# Reading an antibody interface with UPF0237 protein MROS_0416

An arginine on a helix of the bacterial UPF0237 protein MROS_0416 reaches into the heavy-chain loops of an antibody Fv and hydrogen-bonds to their backbone. Around it, the target offers a glutamate, a hydrophobic patch and a cluster of positive charges.

Target sequence: MKITEDIIRKITLETIEELGLGATKDEIKNAVRSKIETMNVDNIDLKNKSLDSGRVILTSFGLNKPGIVAAVTKALAENGCDILDLSQKIMGDFFTMIMIIDITASPKDLSEVQSEMQKVAEDLKIKIYLQHEDVFRFMHRI

Starting Fv: VH: EVQLQESGPGLVKPGGSLSLSCAASGFTISEYDMSWVRQTPERGLEWVAYISLNGGRTYAPSTVKGRFTVSRDNAKNTLYLQMNSLTSEDTAVYYCAADLLPRMHYLEYWGQGTLVTVSS VL: DIQMTQSPASLSASVGDRVTITCRASENVNDDLAWYQQKPGKSPKLLVYNANTLKEGVPSRFSGSGSGTDFSLTISSLQPEDFATYYCQHNYGNGWTFGSGTKLEIK

The predicted pose of the binder on its target:
Amino acid sequence: MKITEDIIRKITLETIEELGLGATKDEIKNAVRSKIETMNVDNIDLKNKSLDSGRVILTSFGLNKPGIVAAVTKALAENGCDILDLSQKIMGDFFTMIMIIDITASPKDLSEVQSEMQKVAEDLKIKIYLQHEDVFRFMHRI
Amino acid sequence: EVQLQESGPGLVKPGGSLSLSCAASGFTISEYDMSWVRQTPERGLEWVAYISLNGGRTYAPSTVKGRFTVSRDNAKNTLYLQMNSLTSEDTAVYYCAADLLPRMHYLEYWGQGTLVTVSS
Amino acid sequence: DIQMTQSPASLSASVGDRVTITCRASENVNDDLAWYQQKPGKSPKLLVYNANTLKEGVPSRFSGSGSGTDFSLTISSLQPEDFATYYCQHNYGNGWTFGSGTKLEIK
């Protein structure tokens, strides 16, 4: 779906009705922006459902120590995620890691998987980020 | 084709009153916030009235507050401006206009403008 | 009320030139700023809203930039139809005001 000025107008009308009489112009403006961003993600997701809608990019970095990959992959497996690809580079005391994972078979959605992986990140004192593949490509192009 | 058409030009003596109307065609104003903006060579463009799509919110600047009243009749697709206690400072071209997005005050559609002259 | 100061008041340029018109707000207006074009005897036409969003149907040679108090409108390669007066307008808070205009004339 193309996001035209007509669509933005309709979203704005809907948002004003939802937020009610006390909503400020800034609150309305921010809510409209959020809805448009969700529509862009949904358009990307709908476009890719015929191909592979379950793909998620995991990125991670921090101080390297033994067992990081094992802990991350174990947590992914426990949450029903399949690992499609993994690339890691170790640079001195630091690591960086990118994974392609498939959550299609998981009983958990991306938000729930992210919450579990955040617990792992805190335990290991590293950073872990999950994004749907299409959102990742959109946000990092150009 | 979208069009806004203000009522014809007016000549009024100081202290007098004038009502302007603005008829819309090609769209329904019931989904648009509407405004009146006036223009002179000396003062440029000035917002003089705003009314929300359902009439529940209005705005007028201090220069005209209490003297100018904006109203709308969505069933007739028409915007109105009642101007009272006019002075020579109110001489201007008056435009009606419709917002691009509700509450955001960007004016997408404009009328041709109508000249109001306040002179003795 | 927030005052909008435009510069220059007038500008002469040739077809093909790149021009930049500026607008300064007396107080922060975030990105709540629009640009309008007006030709003699015509009503204003919205070109840019939210400081940098180009209105549908406006040629891509027009662009807006800035936030806070300092804003600009740029025309990357002037065309004969671009000779007009340009106005900025803020919609932050109450008291929505226009700039005094910049007249763009053919050299």

Every structure and outcome here reflects a computer model's reading of the interface rather than a laboratory measurement. Numbering is sequential along each chain, with no antibody scheme. Binder residues are marked heavy or light, and all others belong to the target. Each mutant is built on and compared with the running best, initially the starting Fv.

## Heavy Y32H + L100W + E108M

How does heavy Y32H + L100W + E108M fare? It ranks lower. Originally, heavy Tyr32 rests against target Arg9, the heavy Leu100 backbone hydrogen-bonds to that arginine, and heavy Glu108 lies near the like-charged Glu5. The mutant cannot be placed reliably, leaving each substitution's effect unknown.

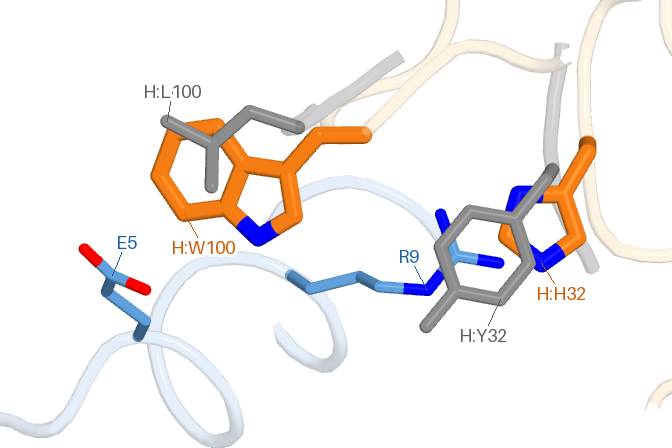
Heavy L100W + Y32H, with old side chains gray, new ones orange, and target Glu5 and Arg9 blue. The close-ups each come from a single predicted structure, whose polar contacts are dashed; a bond that most other predictions lack is treated as absent in the text.

## Heavy L53R + P102Q

What follows from heavy L53R + P102Q? The modelled interaction gets weaker. Heavy Pro102 in CDR-H3 nestles among Arg9, Thr12, Leu13 and Ile16, while heavy Leu53 grazes Leu13. No dependable pose emerges, but polar replacements may suit this largely hydrophobic patch poorly.

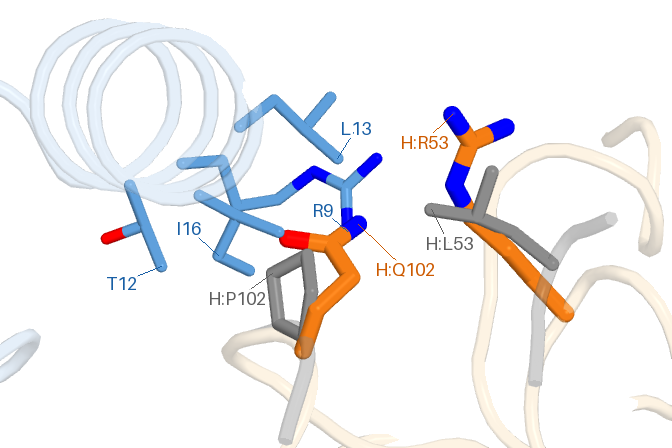
Heavy P102Q + L53R with target Arg9, Thr12, Leu13 and Ile16.

## Heavy E31D + Y32N + light E56Q

Where does heavy E31D + Y32N + light E56Q rank? Lower than the running best. Heavy Asp31 keeps the backbone bond to Arg9 and adds contact with Leu13, while light Gln56 retains its Glu5 contacts without the charge repulsion. Heavy Asn32 trades packing against Arg9 for a hydrogen bond, so losing the ring may outweigh those apparent gains.

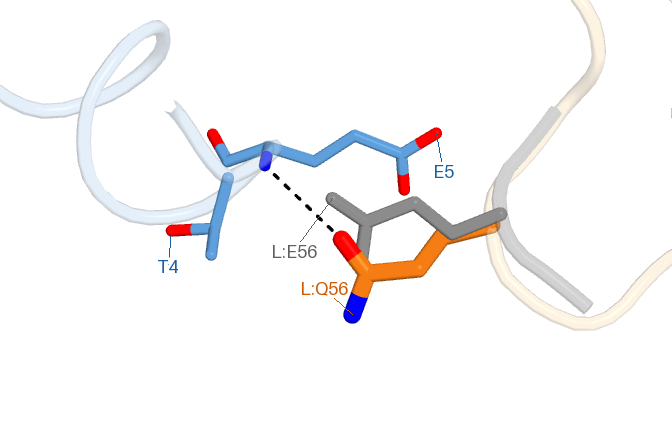
Light E56Q with target Thr4 and Glu5.

## Heavy Y32Q + light D31G

What does heavy Y32Q + light D31G do? It is predicted to destabilize the complex. The pair removes the ring against Arg9 and the salt bridges from light Asp31 in CDR-L1 to Lys29 and Arg33. Either loss could matter, and the new arrangement is uncertain.

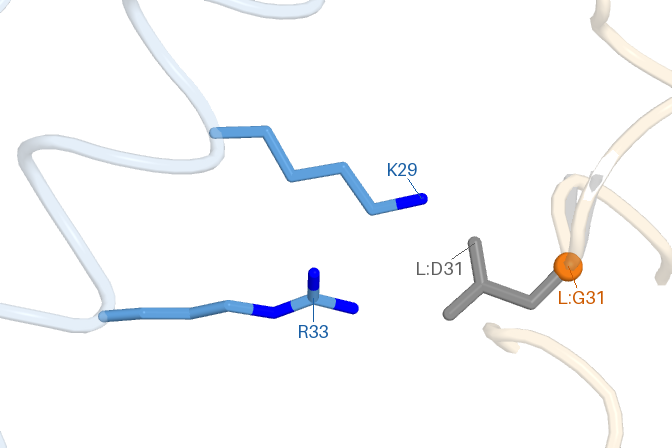
Light D31G, overlaid on the earlier pose, with target Lys29 and Arg33.

## Light K55E

How does light K55E compare? It ranks far lower. Light Lys55 in CDR-L2 lies against Glu5 and forms a salt bridge with it. Although the mutant's pose is unresolved, reversing the charge probably turns attraction into repulsion.

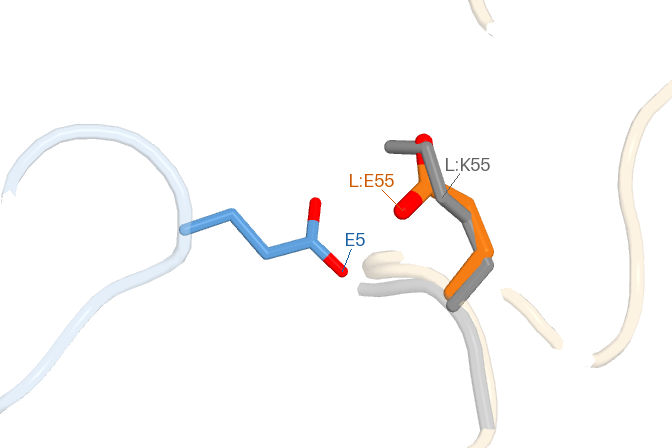
Light K55E, overlaid on the earlier pose, with target Glu5.

## Heavy M104Y

What happens with heavy M104Y? The modelled interaction weakens. Flexible heavy Met104 in CDR-H3 fits against Lys25, Ile28 and Lys29. A broad, rigid ring may fit less easily, though there is no trustworthy pose to confirm this.

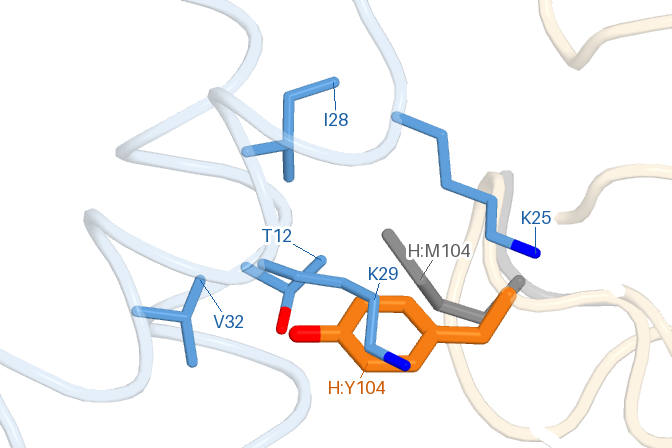
Heavy M104Y with target Thr12, Lys25, Ile28, Lys29 and Val32.

## Heavy E31D + L101I + R103M

Where does heavy E31D + L101I + R103M land? It ranks about the same, so the starting Fv remains the running best. Heavy Asp31 adds contact with Leu13, and heavy Ile101 keeps Ile8 but exchanges Arg9 for Thr12. Heavy Met103 preserves packing with Ile16 and Ile28 and adds Lys25, but gives up a hydrogen bond to the Ala23 backbone. Light Asn50 also loses its bond to Lys29, so gains and losses may cancel.

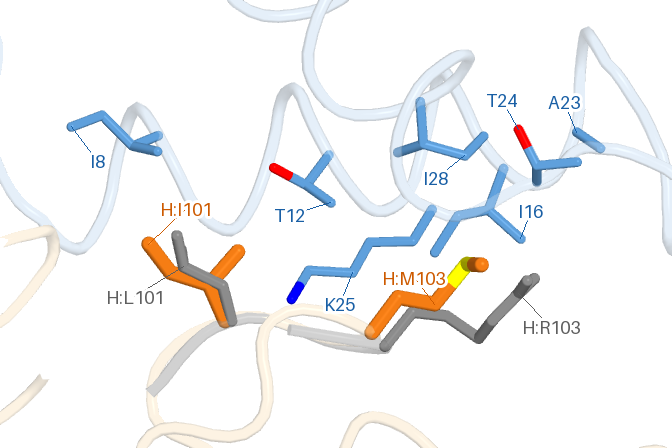
Heavy R103M + L101I with target Ile8, Thr12, Ile16, Ala23, Lys25 and Ile28.

## Heavy E31M + light Y92K

What follows from heavy E31M + light Y92K? The mutant ranks higher and becomes the running best. Heavy Met31 in CDR-H1 keeps the backbone bond to Arg9. Light Tyr92 only brushes Lys25, and its replacement finds no lasting partner. These contacts do not explain the gain.

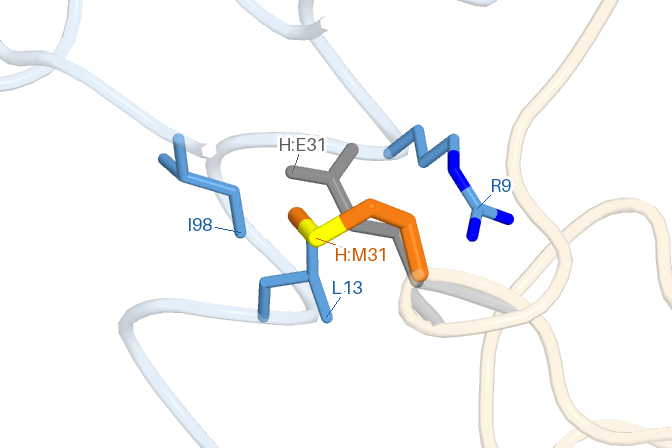
Heavy E31M, with the old binder overlaid on the new pose, beside target Arg9, Leu13 and Ile98.

## Heavy Y32W + light Y49Q + N91L

How does heavy Y32W + light Y49Q + N91L fare? The modelled interaction gets much weaker. Light Asn91 in CDR-L3 hydrogen-bonds to Lys25 through both backbone and side chain, and leucine's side chain cannot do so. The mutant also enlarges the ring against Arg9 and removes a framework ring that skims Glu5 and Ile8. Without a reliable pose, the cause stays open.

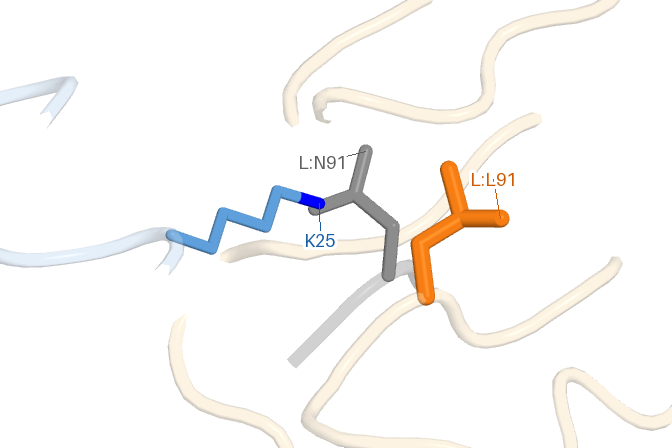
Light N91L with target Lys25.

## Heavy L100K + light N50L

What does heavy L100K + light N50L do? It is predicted to destabilize the complex greatly. The new geometry is unclear, but lysine brings positive charge to a position whose backbone bonds to Arg9, while leucine cannot reproduce the hydrogen bond from light Asn50 to Lys29. Both changes could contribute.

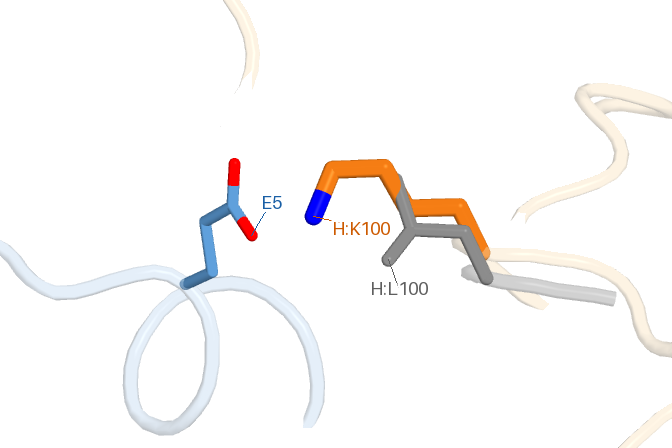
Heavy L100K with target Glu5.

## Heavy L101F

How does heavy L101F compare? The modelled interaction gets stronger, and the substitution is carried forward. Heavy Phe101 in CDR-H3 keeps leucine's contacts with Ile8 and Arg9 and extends to Glu5. That glutamate also gains packing from heavy Leu100 and a hydrogen bond from light Tyr49. The larger side chain seems to cover the helix more fully and settle its neighbours.

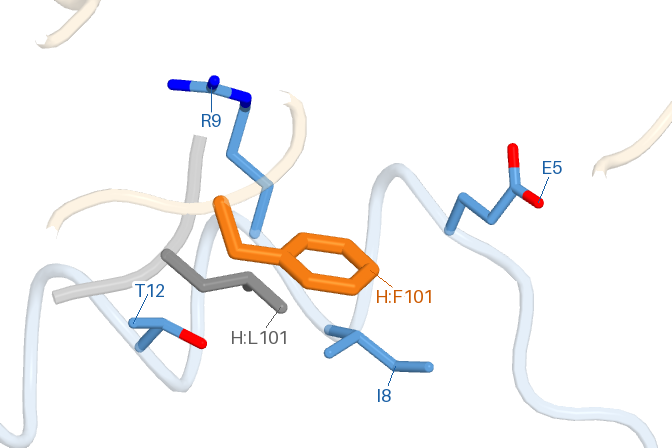
Heavy L101F with target Glu5, Ile8, Arg9 and Thr12.

## Heavy Y32E + N54I

Where does heavy Y32E + N54I rank? Far below the running best. Heavy Asn54 in CDR-H2 has no consistent target contact, whereas heavy Tyr32 leans on Arg9. A negative charge may be a poor replacement for that ring, even beside arginine, but the pose is uncertain and neither substitution is tested alone.

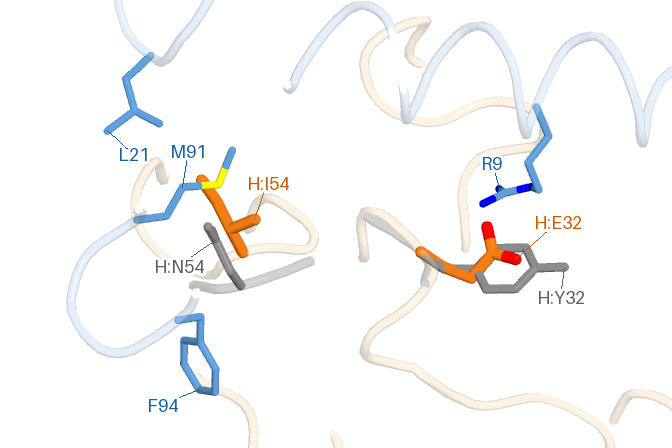
Heavy N54I + Y32E, overlaid on the earlier pose, with target Arg9, Leu21, Met91 and Phe94.

## Heavy M31D + M104L

What happens with heavy M31D + M104L? The modelled interaction weakens sharply. Heavy Asp31 holds the backbone bond to Arg9 but loses the Leu13 contact that methionine makes in the running best. Heavy Leu104 reaches only Lys25, letting go of Ile28 and Lys29. Shorter side chains apparently leave hydrophobic surface uncovered.

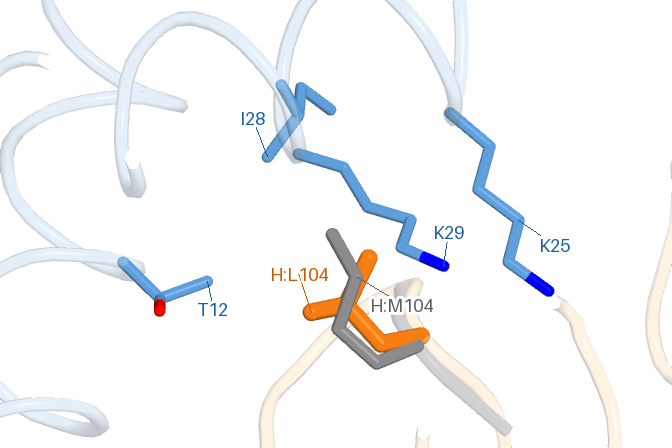
Heavy M104L with target Thr12, Lys25, Ile28 and Lys29.

## Heavy R57K + Y106F + light K55R

How does heavy R57K + Y106F + light K55R fare? It ranks lower. Heavy Lys57 loses the hydrogen bond to the Leu21 backbone, and heavy Phe106 loses a faint contact with Lys29. Light Arg55 keeps the Glu5 salt bridge without the packing. Elsewhere, heavy Asp99 releases Arg9, heavy Leu100 leaves Glu5, and light Tyr49 stops hydrogen-bonding to it. Preserving charge seems insufficient when shape changes.

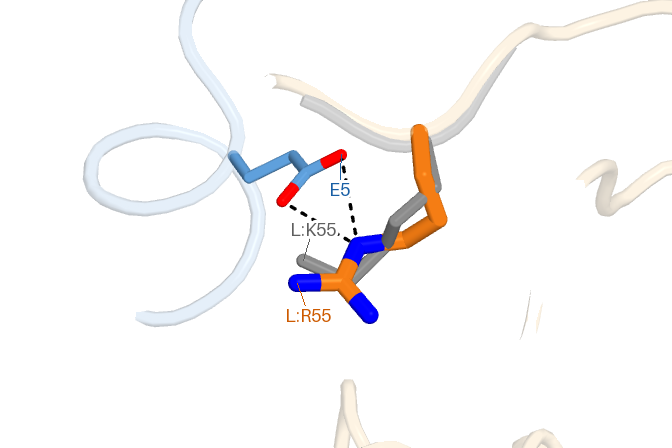
Light K55R, with the old binder overlaid on the new pose, beside target Glu5.

## Heavy L100D + light D31K

What follows from heavy L100D + light D31K? A large destabilization is predicted. An acid replaces the leucine resting against Glu5, and a base replaces the aspartate paired with Lys29 and Arg33. Repulsion is plausible at both sites, although the model settles on no clear arrangement.

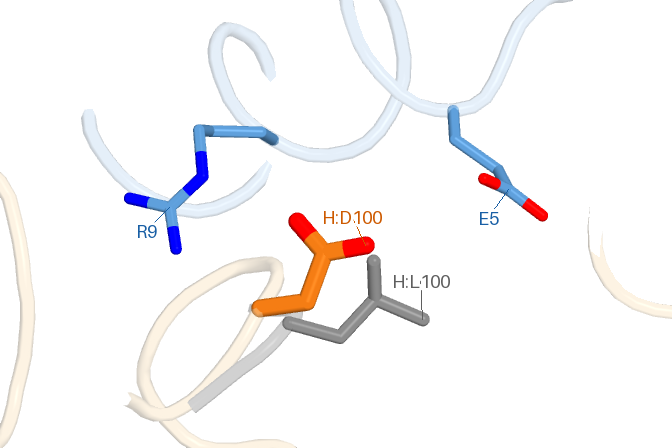
Heavy L100D, overlaid on the earlier pose, with target Glu5 and Arg9.

## Heavy M31D + L100F + F101L

Where does heavy M31D + L100F + F101L land? It ranks much lower. Heavy Asp31 loses Leu13, heavy Phe100 keeps leucine's contacts, and heavy Leu101 exchanges Glu5 for Thr12. Light Tyr49 also leaves Glu5, and the heavy Asp99 backbone releases Arg9. Undoing the earlier gain at heavy position 101 probably explains part of the drop.

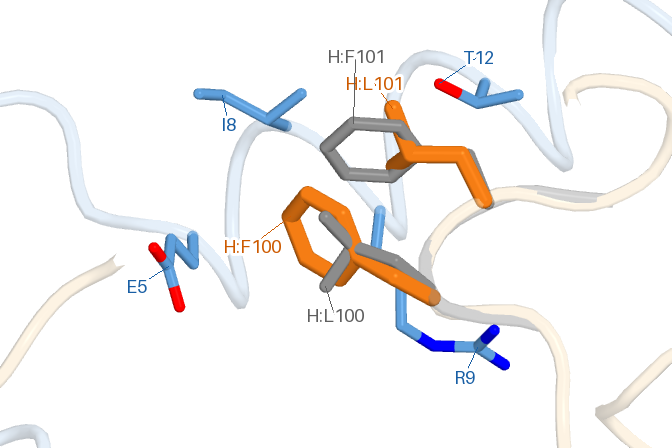
Heavy F101L + L100F, with the old binder overlaid on the new pose, beside target Glu5, Ile8, Arg9 and Thr12.

## Heavy D99E + light N50Y + N94D

What does heavy D99E + light N50Y + N94D do? It is predicted to stabilize the complex and becomes the running best. Light Tyr50 in CDR-L2 lies against Lys29 and Arg33, which asparagine only grazes, while light position 94 still lacks a steady partner. Arg9 loses its backbone bonds to heavy positions 31 and 99 but gains a hydrogen bond with heavy Tyr32 and a salt bridge with heavy Glu108. The new packing, this rearrangement, or both may be responsible.

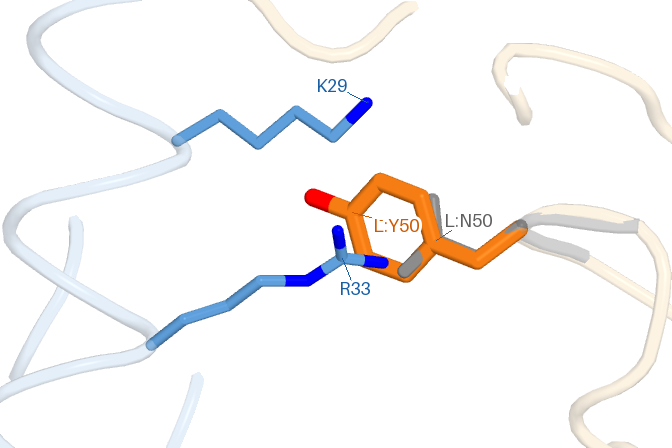
Light N50Y, with the old binder overlaid on the new pose, beside target Lys29 and Arg33.

## Heavy E31M + D99E + L101F + light N50Y + Y92K + N94D

Together, these retained substitutions give the overall best design, which ranks far higher than the start and has a confidently predicted interface.

Final Fv: VH: EVQLQESGPGLVKPGGSLSLSCAASGFTISMYDMSWVRQTPERGLEWVAYISLNGGRTYAPSTVKGRFTVSRDNAKNTLYLQMNSLTSEDTAVYYCAAELFPRMHYLEYWGQGTLVTVSS VL: DIQMTQSPASLSASVGDRVTITCRASENVNDDLAWYQQKPGKSPKLLVYYANTLKEGVPSRFSGSGSGTDFSLTISSLQPEDFATYYCQHNKGDGWTFGSGTKLEIK

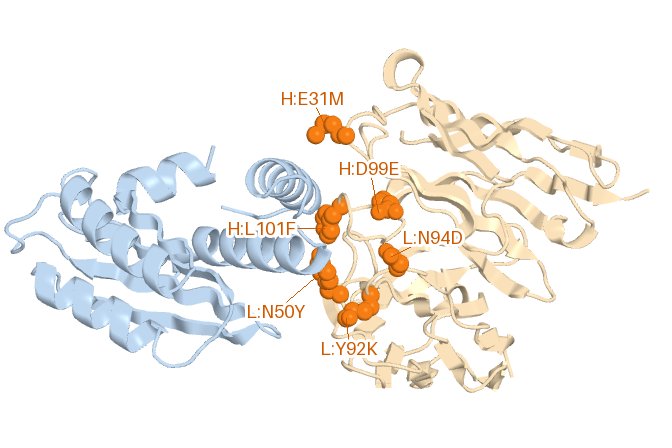
The whole final complex, with the target pale blue, the binder pale orange and side chains that differ from the start as orange spheres.

## What this target wants from a binder

The predictions favor a largely hydrophobic CDR-H3 spanning the target's helices. Heavy Phe101, the only gain traced to a single substitution, covers Glu5, Ile8 and Arg9. Heavy Pro102 meets Thr12, Leu13 and Ile16, while long, flexible heavy Arg103 and Met104 reach Ile28. Methionine appears tolerable at heavy position 103.

Around this core, they favor complementary charges and rings laid against long charged side chains. Light Lys55 pairs with Glu5, light Asp31 and Asp32 face the cluster of Lys25, Lys29 and Arg33, and light Tyr50 packs beside them. Polar light Asn91 bonds to Lys25. Heavy Tyr32, heavy Glu108 and the heavy Leu100 backbone hold Arg9.

The predictions argue against an acid at light position 55 and tyrosine at heavy position 104. Every mutant replacing heavy Tyr32, heavy Leu100, heavy Pro102 or light Asp31, or shortening heavy Met104, also ranks lower, so these are best preserved, although that evidence comes only from combined substitutions.